Designing a minibinder against a DUF1456 domain

The chemical problem at this site was how to grip a surface with so few large side chains. The target, a DUF1456 domain-containing protein from Gammaproteobacteria, offered helical leucines bordered by glutamates and by loops rich in glycine, alanine and proline, where a binder had to deal with polar backbone as well as hydrocarbon.

Target sequence: MNHNELIRNLRKALAVNENGLAEIYALSGQTMSPEDLKSRLKQENEPGFVACEESVAATLLEAMILHLRGAKEGAEPPTPQVPLSNNRTLKKLRIAYDLKDEDMHAIFATEGEELGKQELKSLFRKEGNKNYLPCSDKLLRTFLKGLIKRARSSD

Starting binder, 68 residues: MRPDYSLYFMRNLIAILEQLLREQREALARAPGMPNGEARARRLRAQIETVEKIIERWKERLREAAAQ

Predicted structure:
């Protein structure tokens, strides 16, 4: 998935503005000003658009886990996983929101995606396994739409 | 929905951010002698302000947690 599209969806799921997103990002031990985040949240055709670095998107995913799950004794700021893939993104979001298989199925179903039980398991298998299912941009976009609706309905 | 952060994590995060702030202040001092020095300085001042606000918020959270 395009990294600008990804972080726009992550901001929506977190239900925060640029200041709030900067505070979440800082949990990584790295910072981005609200202005730098705003430039990367813009649509590609907007003045002041800046392409979002893969490292920034990956760092935000790690910071989201800390924001939603906290940090226990001995925890340190995590090293973001690169290269970032849709499967890794999906796994990090599952961890961040503490989603069980039934939660994952429900989120997909919210957007009309009736994912099979084996298909869901295959999305989380290690790359190189013969049953590994690459997560498409369409499938991740579907998941993010459902996740955002779930997060907002909790308000 | 406030997750728990250990005192160890909060102290470590503050230390990391304070080191970042020192590095940013050093870079700001060098900016006048660099290509596009004014633009670099403006970006660095915004970044420094952001880091300072975040450190202060975490120091307040740490004081509150340590007082319990």
């Amino acid at each position: 998935m395009n990294h600008n599209e990804l972080i726009r969806n992550l901001r929506k799921a977190l239900a925060v503005n640029e200041n709030g997103l900067a505070e979440i990002y800082a949990l990584s031990g790295q910072t981005m000003s609200p202005e730098d985040l705003k430039s990367r949240l813009k649509q590609e055709n907007e003045p002041g658009f800046v392409a979002c670095e893969e490292s920034v998107a990956a760092t935000l995913l790690e910071a989201m886990i800390l924001h939603l799950r906290g940090a226990k004794e001995g925890a340190e700021p995590p090293t973001p996983q690169v290269p970032l893939s849709n499967n890794r993104t999906l796994k990090k979001l599952r961890i961040a929101y503490d989603l069980k298989d039934e939660d994952m199925h429900a989120i997909f179903a919210t957007e009309g995606e009736e994912l099979g039980k084996q298909e869901l398991k295959s999305l989380f298998r290690k790359e190189g396994n013969k049953n590994y299912l690459p997560c498409s941009d369409k499938l991740l976009r579907t998941f993010l739409k459902g996740l955002i609706k779930r997060a907002r309905s909790s308000d | 929905m406030r997750p728990d952060y250990s005192l160890y994590f909060m102290r470590n995060l503050i230390a990391i951010l304070e080191q970042l702030l020192r590095e940013q202040r050093e870079a700001l001092a060098r900016a006048p002698g660099m290509p596009n020095g004014e633009a670099r300085a403006r970006r660095l001042r915004a970044q420094i302000e952001t880091v300072e606000k975040i450190i202060e918020r975490w120091k307040e959270r740490l004081r509150e947690a340590a007082a319990q």

All structures and outcomes here were computed predictions about the interface, and none was measured.

At the start, the binder's N-terminal loop ran along target G70 and A71. Its first helix set F9 and L13 against target L27, and its second reached target E23, A26 and the stretch from T31 to P34. Each round mutated the best design so far, called the baseline. Mutated positions always belong to the binder.

In round 1, the F9→Y + L17→N variant was built from the start and was predicted to be much the weaker binder. F9 had nestled among target L27, L66, A71 and A75, while L17 covered target G29. Both mutations put polar groups at nonpolar contacts, a plausible cost, but no reliable pose emerged to show what happened.

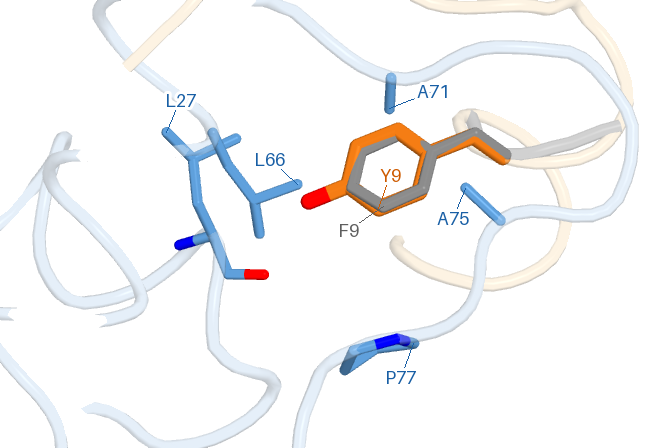
F9→Y laid onto the earlier pose, with the old side chain gray, the new one orange and target L27, L66, A71, A75 and P77 blue. In every panel, a dashed line is a polar contact in that particular model; some don't hold up in repeat predictions, and the text doesn't count them.

Versus the baseline, P3→W + I54→Y was predicted to bind far worse in round 2. P3 in the loop had rested on target G70, and I54 in the second helix on target A26. Large aromatics may not have fitted such close approaches, though the variant could not be placed with confidence.

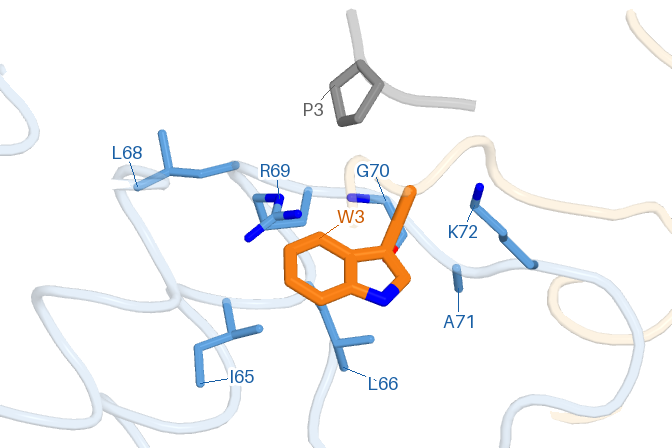
P3→W laid onto the earlier pose, near target L66, R69, G70 and A71.

In round 3, P3→R + L17→S sharply lowered predicted binding. Both original residues had lain against target glycines, G70 and G29 respectively. The new pose was uncertain, but arginine lacks proline's rigidity and serine offers little of leucine's nonpolar surface, so either could have contributed.

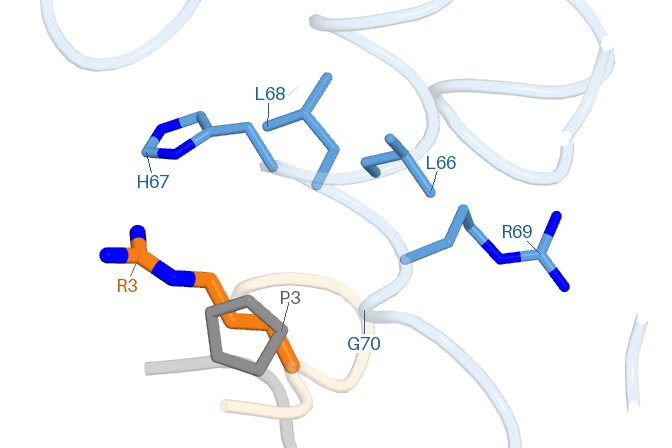
P3→R beside target residues L66 through G70.

With P3→Y + F9→Y in round 4, the modelled binder held the target much less tightly. No dependable pose showed what became of the contacts with target G70 and the L27/L66 patch. A loosened loop and a hydroxyl that was costly to bury were both possible explanations.

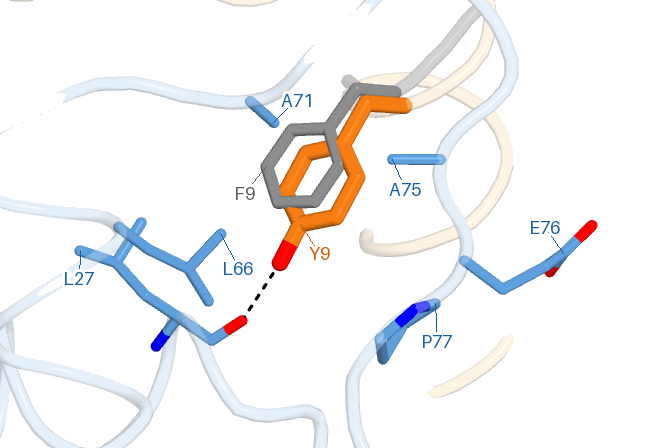
F9→Y among target L27, L66, A71 and P77.

The round 5 binder, bearing L20→Y + I54→N, was expected to stick far worse than the baseline. L20 in the first helix had touched target T31, and I54 had covered target A26. Asparagine is a poor partner for an alanine methyl and tyrosine needs more room than leucine, but without a trustworthy pose these remained guesses.

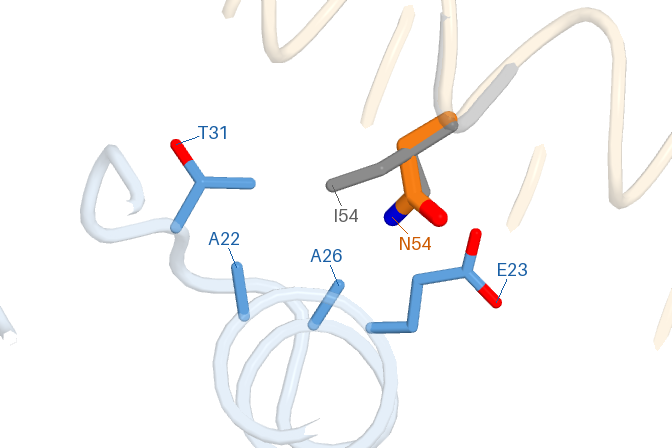
I54→N laid onto the earlier pose, near target A22, E23, A26 and T31.

Under D4→H + R61→N in round 6, the predicted interaction was essentially unaffected, and the baseline stayed. H4 kept the backbone hydrogen bond that D4 had made with target A71, a bond that does not use the side chain. N61 gave up the salt bridge to target E23, which suggested that this bridge mattered little, unless histidine offset its loss.

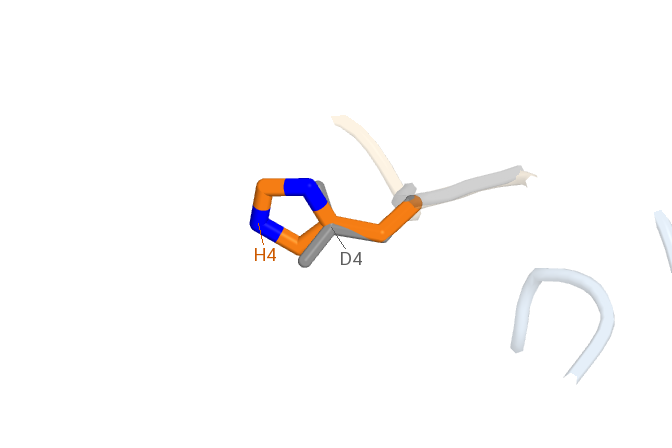
D4→H, with no target residue close enough to be drawn.

Round 7 built F9→V + I16→Y from the baseline and gave a far weaker predicted binder. The pose changed, and the small V9 only grazed target R69 and G70. Position 16, formerly against target G29 and P77, now put its tyrosine against target L66, A71 and A75 through P77, with a hydrogen bond to the L27 backbone. The new ring seemed to have taken over the site F9 vacated, at the price of shifting the binder.

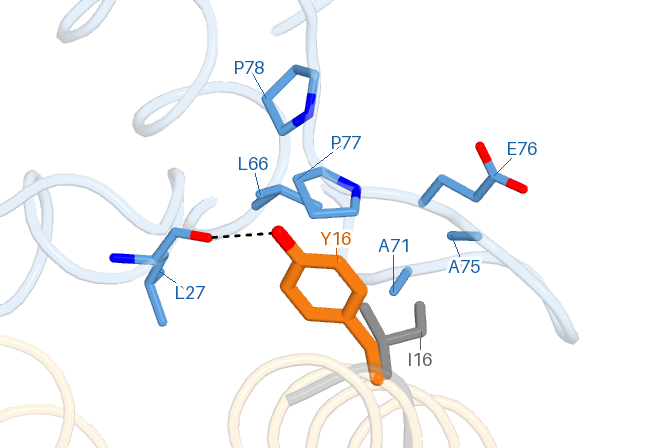
I16→Y with the old binder laid onto the new pose, near target L27, L66, A71 and P77.

Compared with the baseline, Y5→I + T50→I bound far worse in the round 8 prediction. Y5 in the loop had contacted target L27, G70 and A71 and hydrogen bonded to the L66 backbone, while T50 in the second helix met target S33 and P34. An isoleucine side chain could not supply that bond, although the unresolved pose left the blame unassigned.

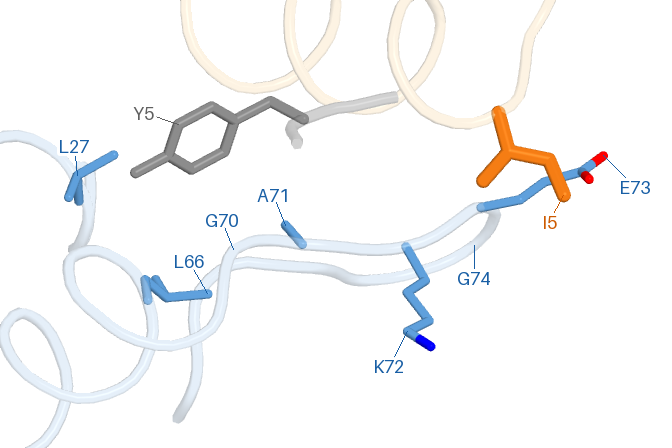
Y5→I laid onto the earlier pose, near target L27, L66, G70 and A71.

In round 9, Q47→Y + T50→L greatly reduced computed binding. Q47 had only brushed target D36, one helical turn from where T50 met target S33 and P34. Bulkier, greasier residues may have suited this polar edge poorly, but there was no convincing pose to check.

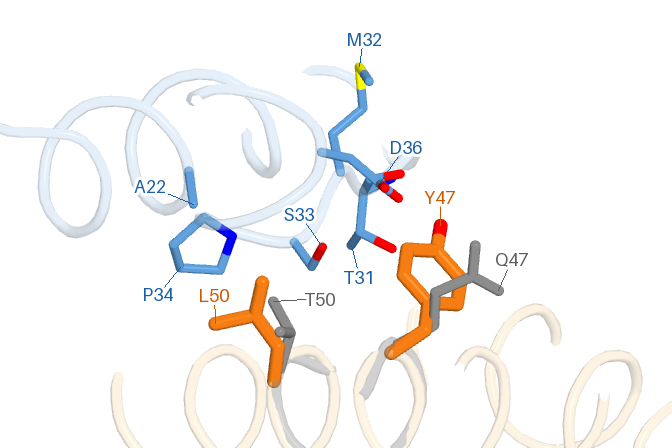
Q47→Y + T50→L laid onto the earlier pose, near target T31, S33, P34 and D36.

With I54→F + R57→N in round 10, the binder was predicted to hold on much less tightly. F54 spread beyond target A26 to A22, E23 and T31, while the short, neutral N57 lost the salt bridge to target E23. Binder F9 also lost target L27, and binder T50 lost target S33. The larger ring may have gained its contacts by levering other parts of the binder away.

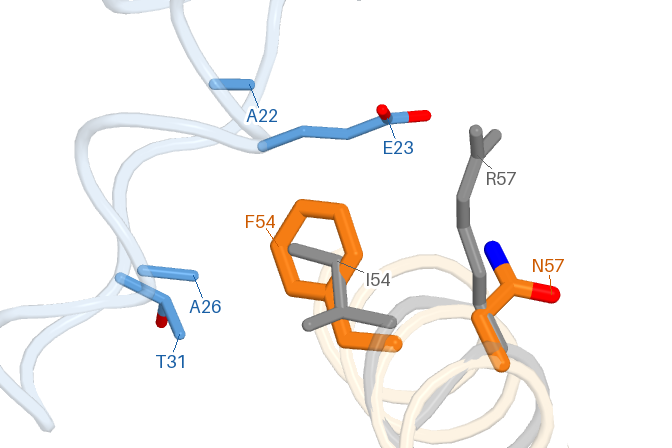
I54→F + R57→N beside target A22, E23, A26 and T31.

In round 11, the binder bearing F9→Y + A46→S was expected to stick worse than the baseline. Y9 traded nonpolar contact with target L27 for a hydrogen bond to its backbone and reached target E76 and P77. In the second helix, A46 had hardly met target S33, whereas S46 hydrogen bonded to target E35. Binder Y8 also gained target E76. These added contacts did not explain the decline, though stripping water from the tyrosine hydroxyl may have cost more than its bond returned.

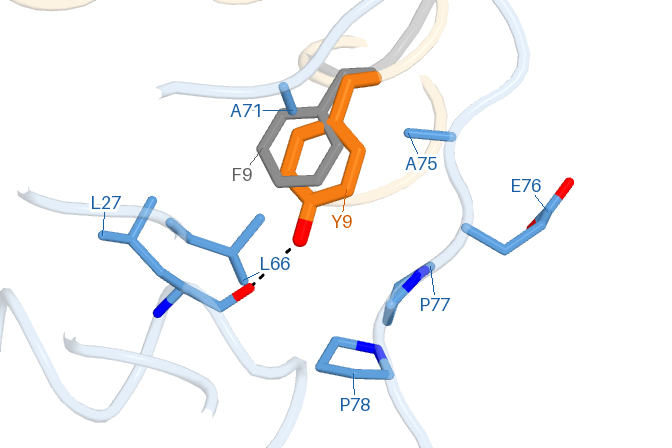
F9→Y with target L27, L66, A71 and A75 through P78.

Under F9→Y + L62→K in round 12, the modelled interaction was strongly disfavoured. Y9 made the same contacts as in round 11, and position 62 had no lasting target contact before or after. The larger drop might have reflected lysine unsettling the second helix's packing, or the absence of S46.

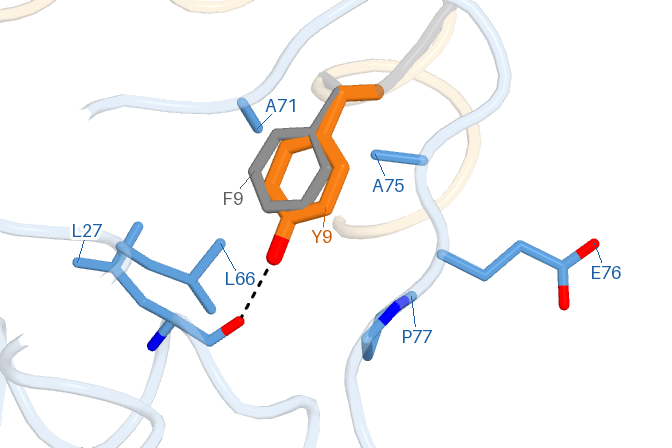
F9→Y surrounded by target L27, L66, A71, E76 and P77.

The F9→W + L20→M variant of round 13 came out as the weaker binder in the prediction. W9 kept target L27, L66 and A71 but lost A75, while M20 touched target Q30 as well as T31. Binder Y5 lost target L27 and binder Y8 lost target G74, as though the larger indole had displaced its aromatic neighbours.

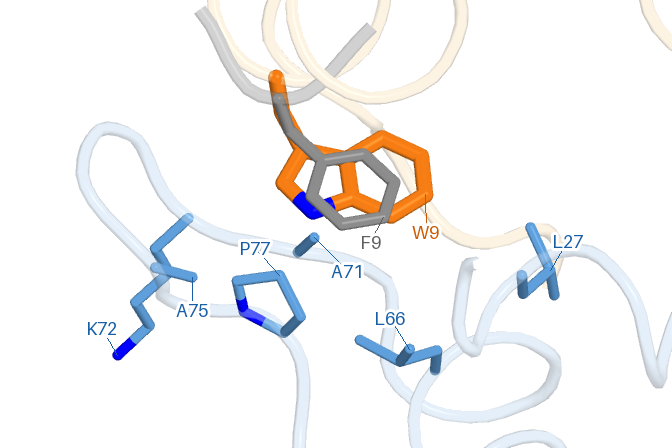
F9→W among target L27, L66, A71 and A75.

Against the baseline, round 14's Y5→I + R61→P was computed to bind far worse. It removed both the tyrosine that bonded to the target L66 backbone and the arginine that paired with target E23, and proline could also have distorted the second helix. No pose was secure enough to separate these effects.

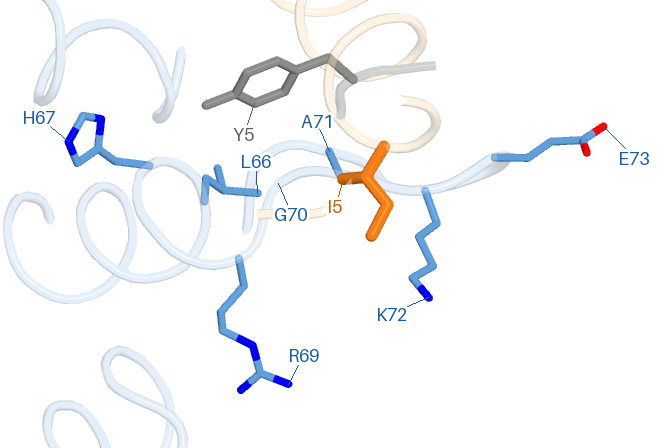
Y5→I laid onto the earlier pose, beside target L66, R69, G70 and A71.

In round 15, F9→Y + I16→N lowered predicted binding steeply. The first helix became more polar where F9 had met target L27 and L66 and where I16 had met target G29 and P77. The pose was unreliable, but by now tyrosine at position 9 had fared poorly with every partner mutation, making it the common suspect.

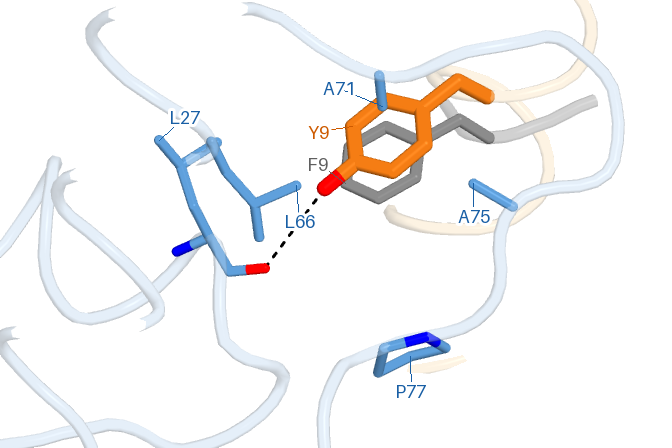
F9→Y near target L27, L66, A71, A75 and P77.

With F9→I + L20→R in round 16, modelled binding appeared far looser. Branched isoleucine may have been unable to fill the flat ring's place beside target L27 and L66, and arginine brought a long, charged chain to the position facing target T31. Where the variant would sit remained unclear.

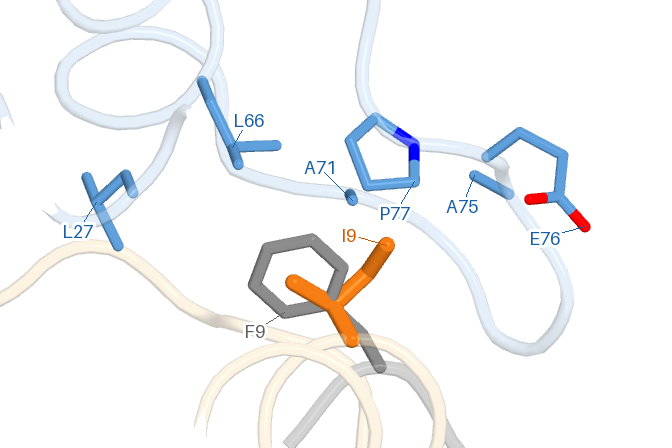
F9→I with target L27, L66, A71 and P77.

The round 17 binder, bearing I16→K + L20→A, was predicted to stick better than the baseline, and both mutations were carried forward. K16 still lay against target G29, though not P77, plausibly using its hydrocarbon stem while its charge stayed in water. A20 no longer reached target T31, and binder T50 lost target S33, but binder Q24 gained a hydrogen bond to T31. Trimming the leucine may have let that polar partner in, although neither mutation was tested alone.

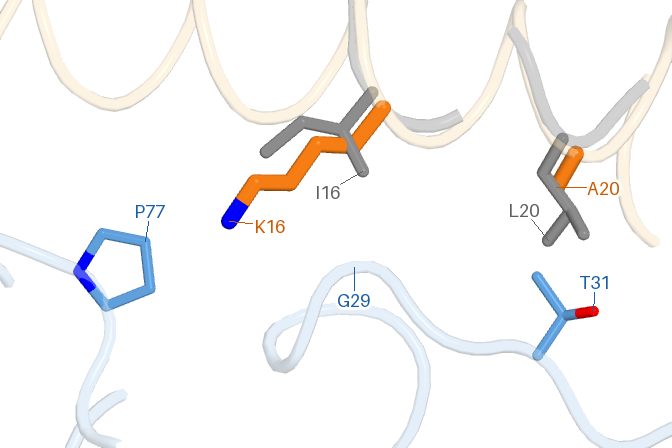
I16→K + L20→A beside target G29, T31 and P77.

Under V51→T + K53→F in round 18, the predicted interaction was favoured, and this pair in the second helix joined the baseline. Threonine, close to valine in shape, kept the contact with target T31 and added a hydrogen bond to it. Binder Q47 gained a bond to the T31 backbone, and binder T50 regained target S33. K53 had made no stable contact and F53 only skimmed target E23, so T51 seemed the likelier contributor, without being isolated.

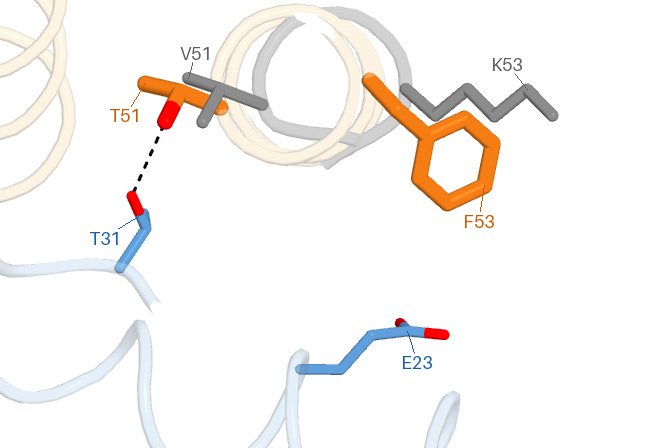
V51→T + K53→F with target E23 and T31.

In round 19, L13→I + T50→Y was built from that baseline and was predicted to be much the weaker binder. I13 kept target L27 and added P77. Y50 kept target S33 and P34, added A22 and T31, and hydrogen bonded to the backbone of A22 and E23, while binder R61 regained a salt bridge to E23. However, binder Y5 lost its bond to target L66 and its contact with G70, and binder S6 lost its backbone bond to target A71. The gains along the helices seemed to have pulled the loop out of place.

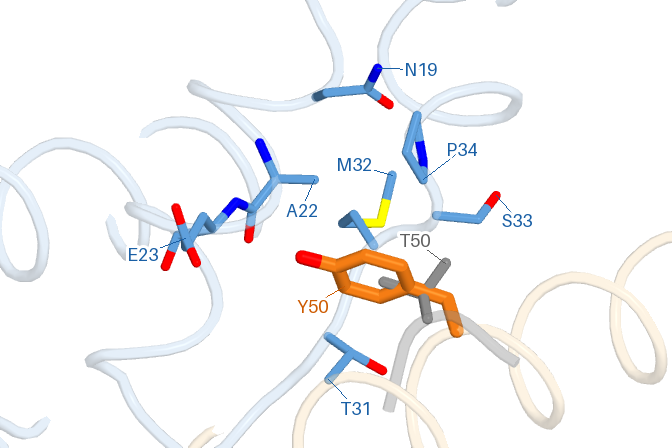
T50→Y among target A22, E23, T31, S33 and P34.

The best design overall was the one from round 18, carrying I16→K + L20→A + V51→T + K53→F. Its predicted binding ranked far above the start's, and its interface was modelled with confidence.

Final binder: MRPDYSLYFMRNLIAKLEQALREQREALARAPGMPNGEARARRLRAQIETTEFIIERWKERLREAAAQ

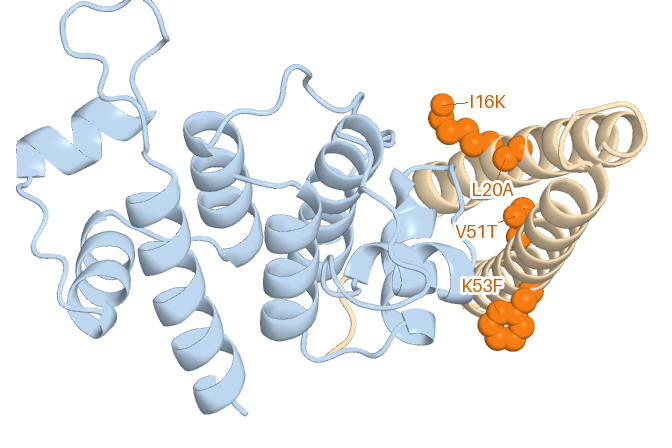
The final complex, with the target pale blue, the binder pale orange and side chains that differ from the start as orange spheres.

Taken together, the predictions favoured an aromatic anchor on target L27, L66 and A71, made of binder Y5 and F9, with L13 and W58 also covering L27. Every variant that replaced Y5 or F9 fared worse, though always with a second mutation present. They also favoured a closely seated loop, with P3 on target G70, the backbones of positions 4 and 6 bonded to target A71, and Y5 bonded to the target L66 backbone.

Around target T31, the preferred arrangement was a small residue at binder position 20 with hydrogen bonding from Q24, Q47 and T51. The best model also had lysine at 16, nonpolar L17 on target G29, compact T50 and I54 on target P34 and A26 respectively, and R57 paired with target E23. The predictions argued against bulky residues at 50 and 54, and against gaining new contacts at the expense of the loop or the aromatic anchor.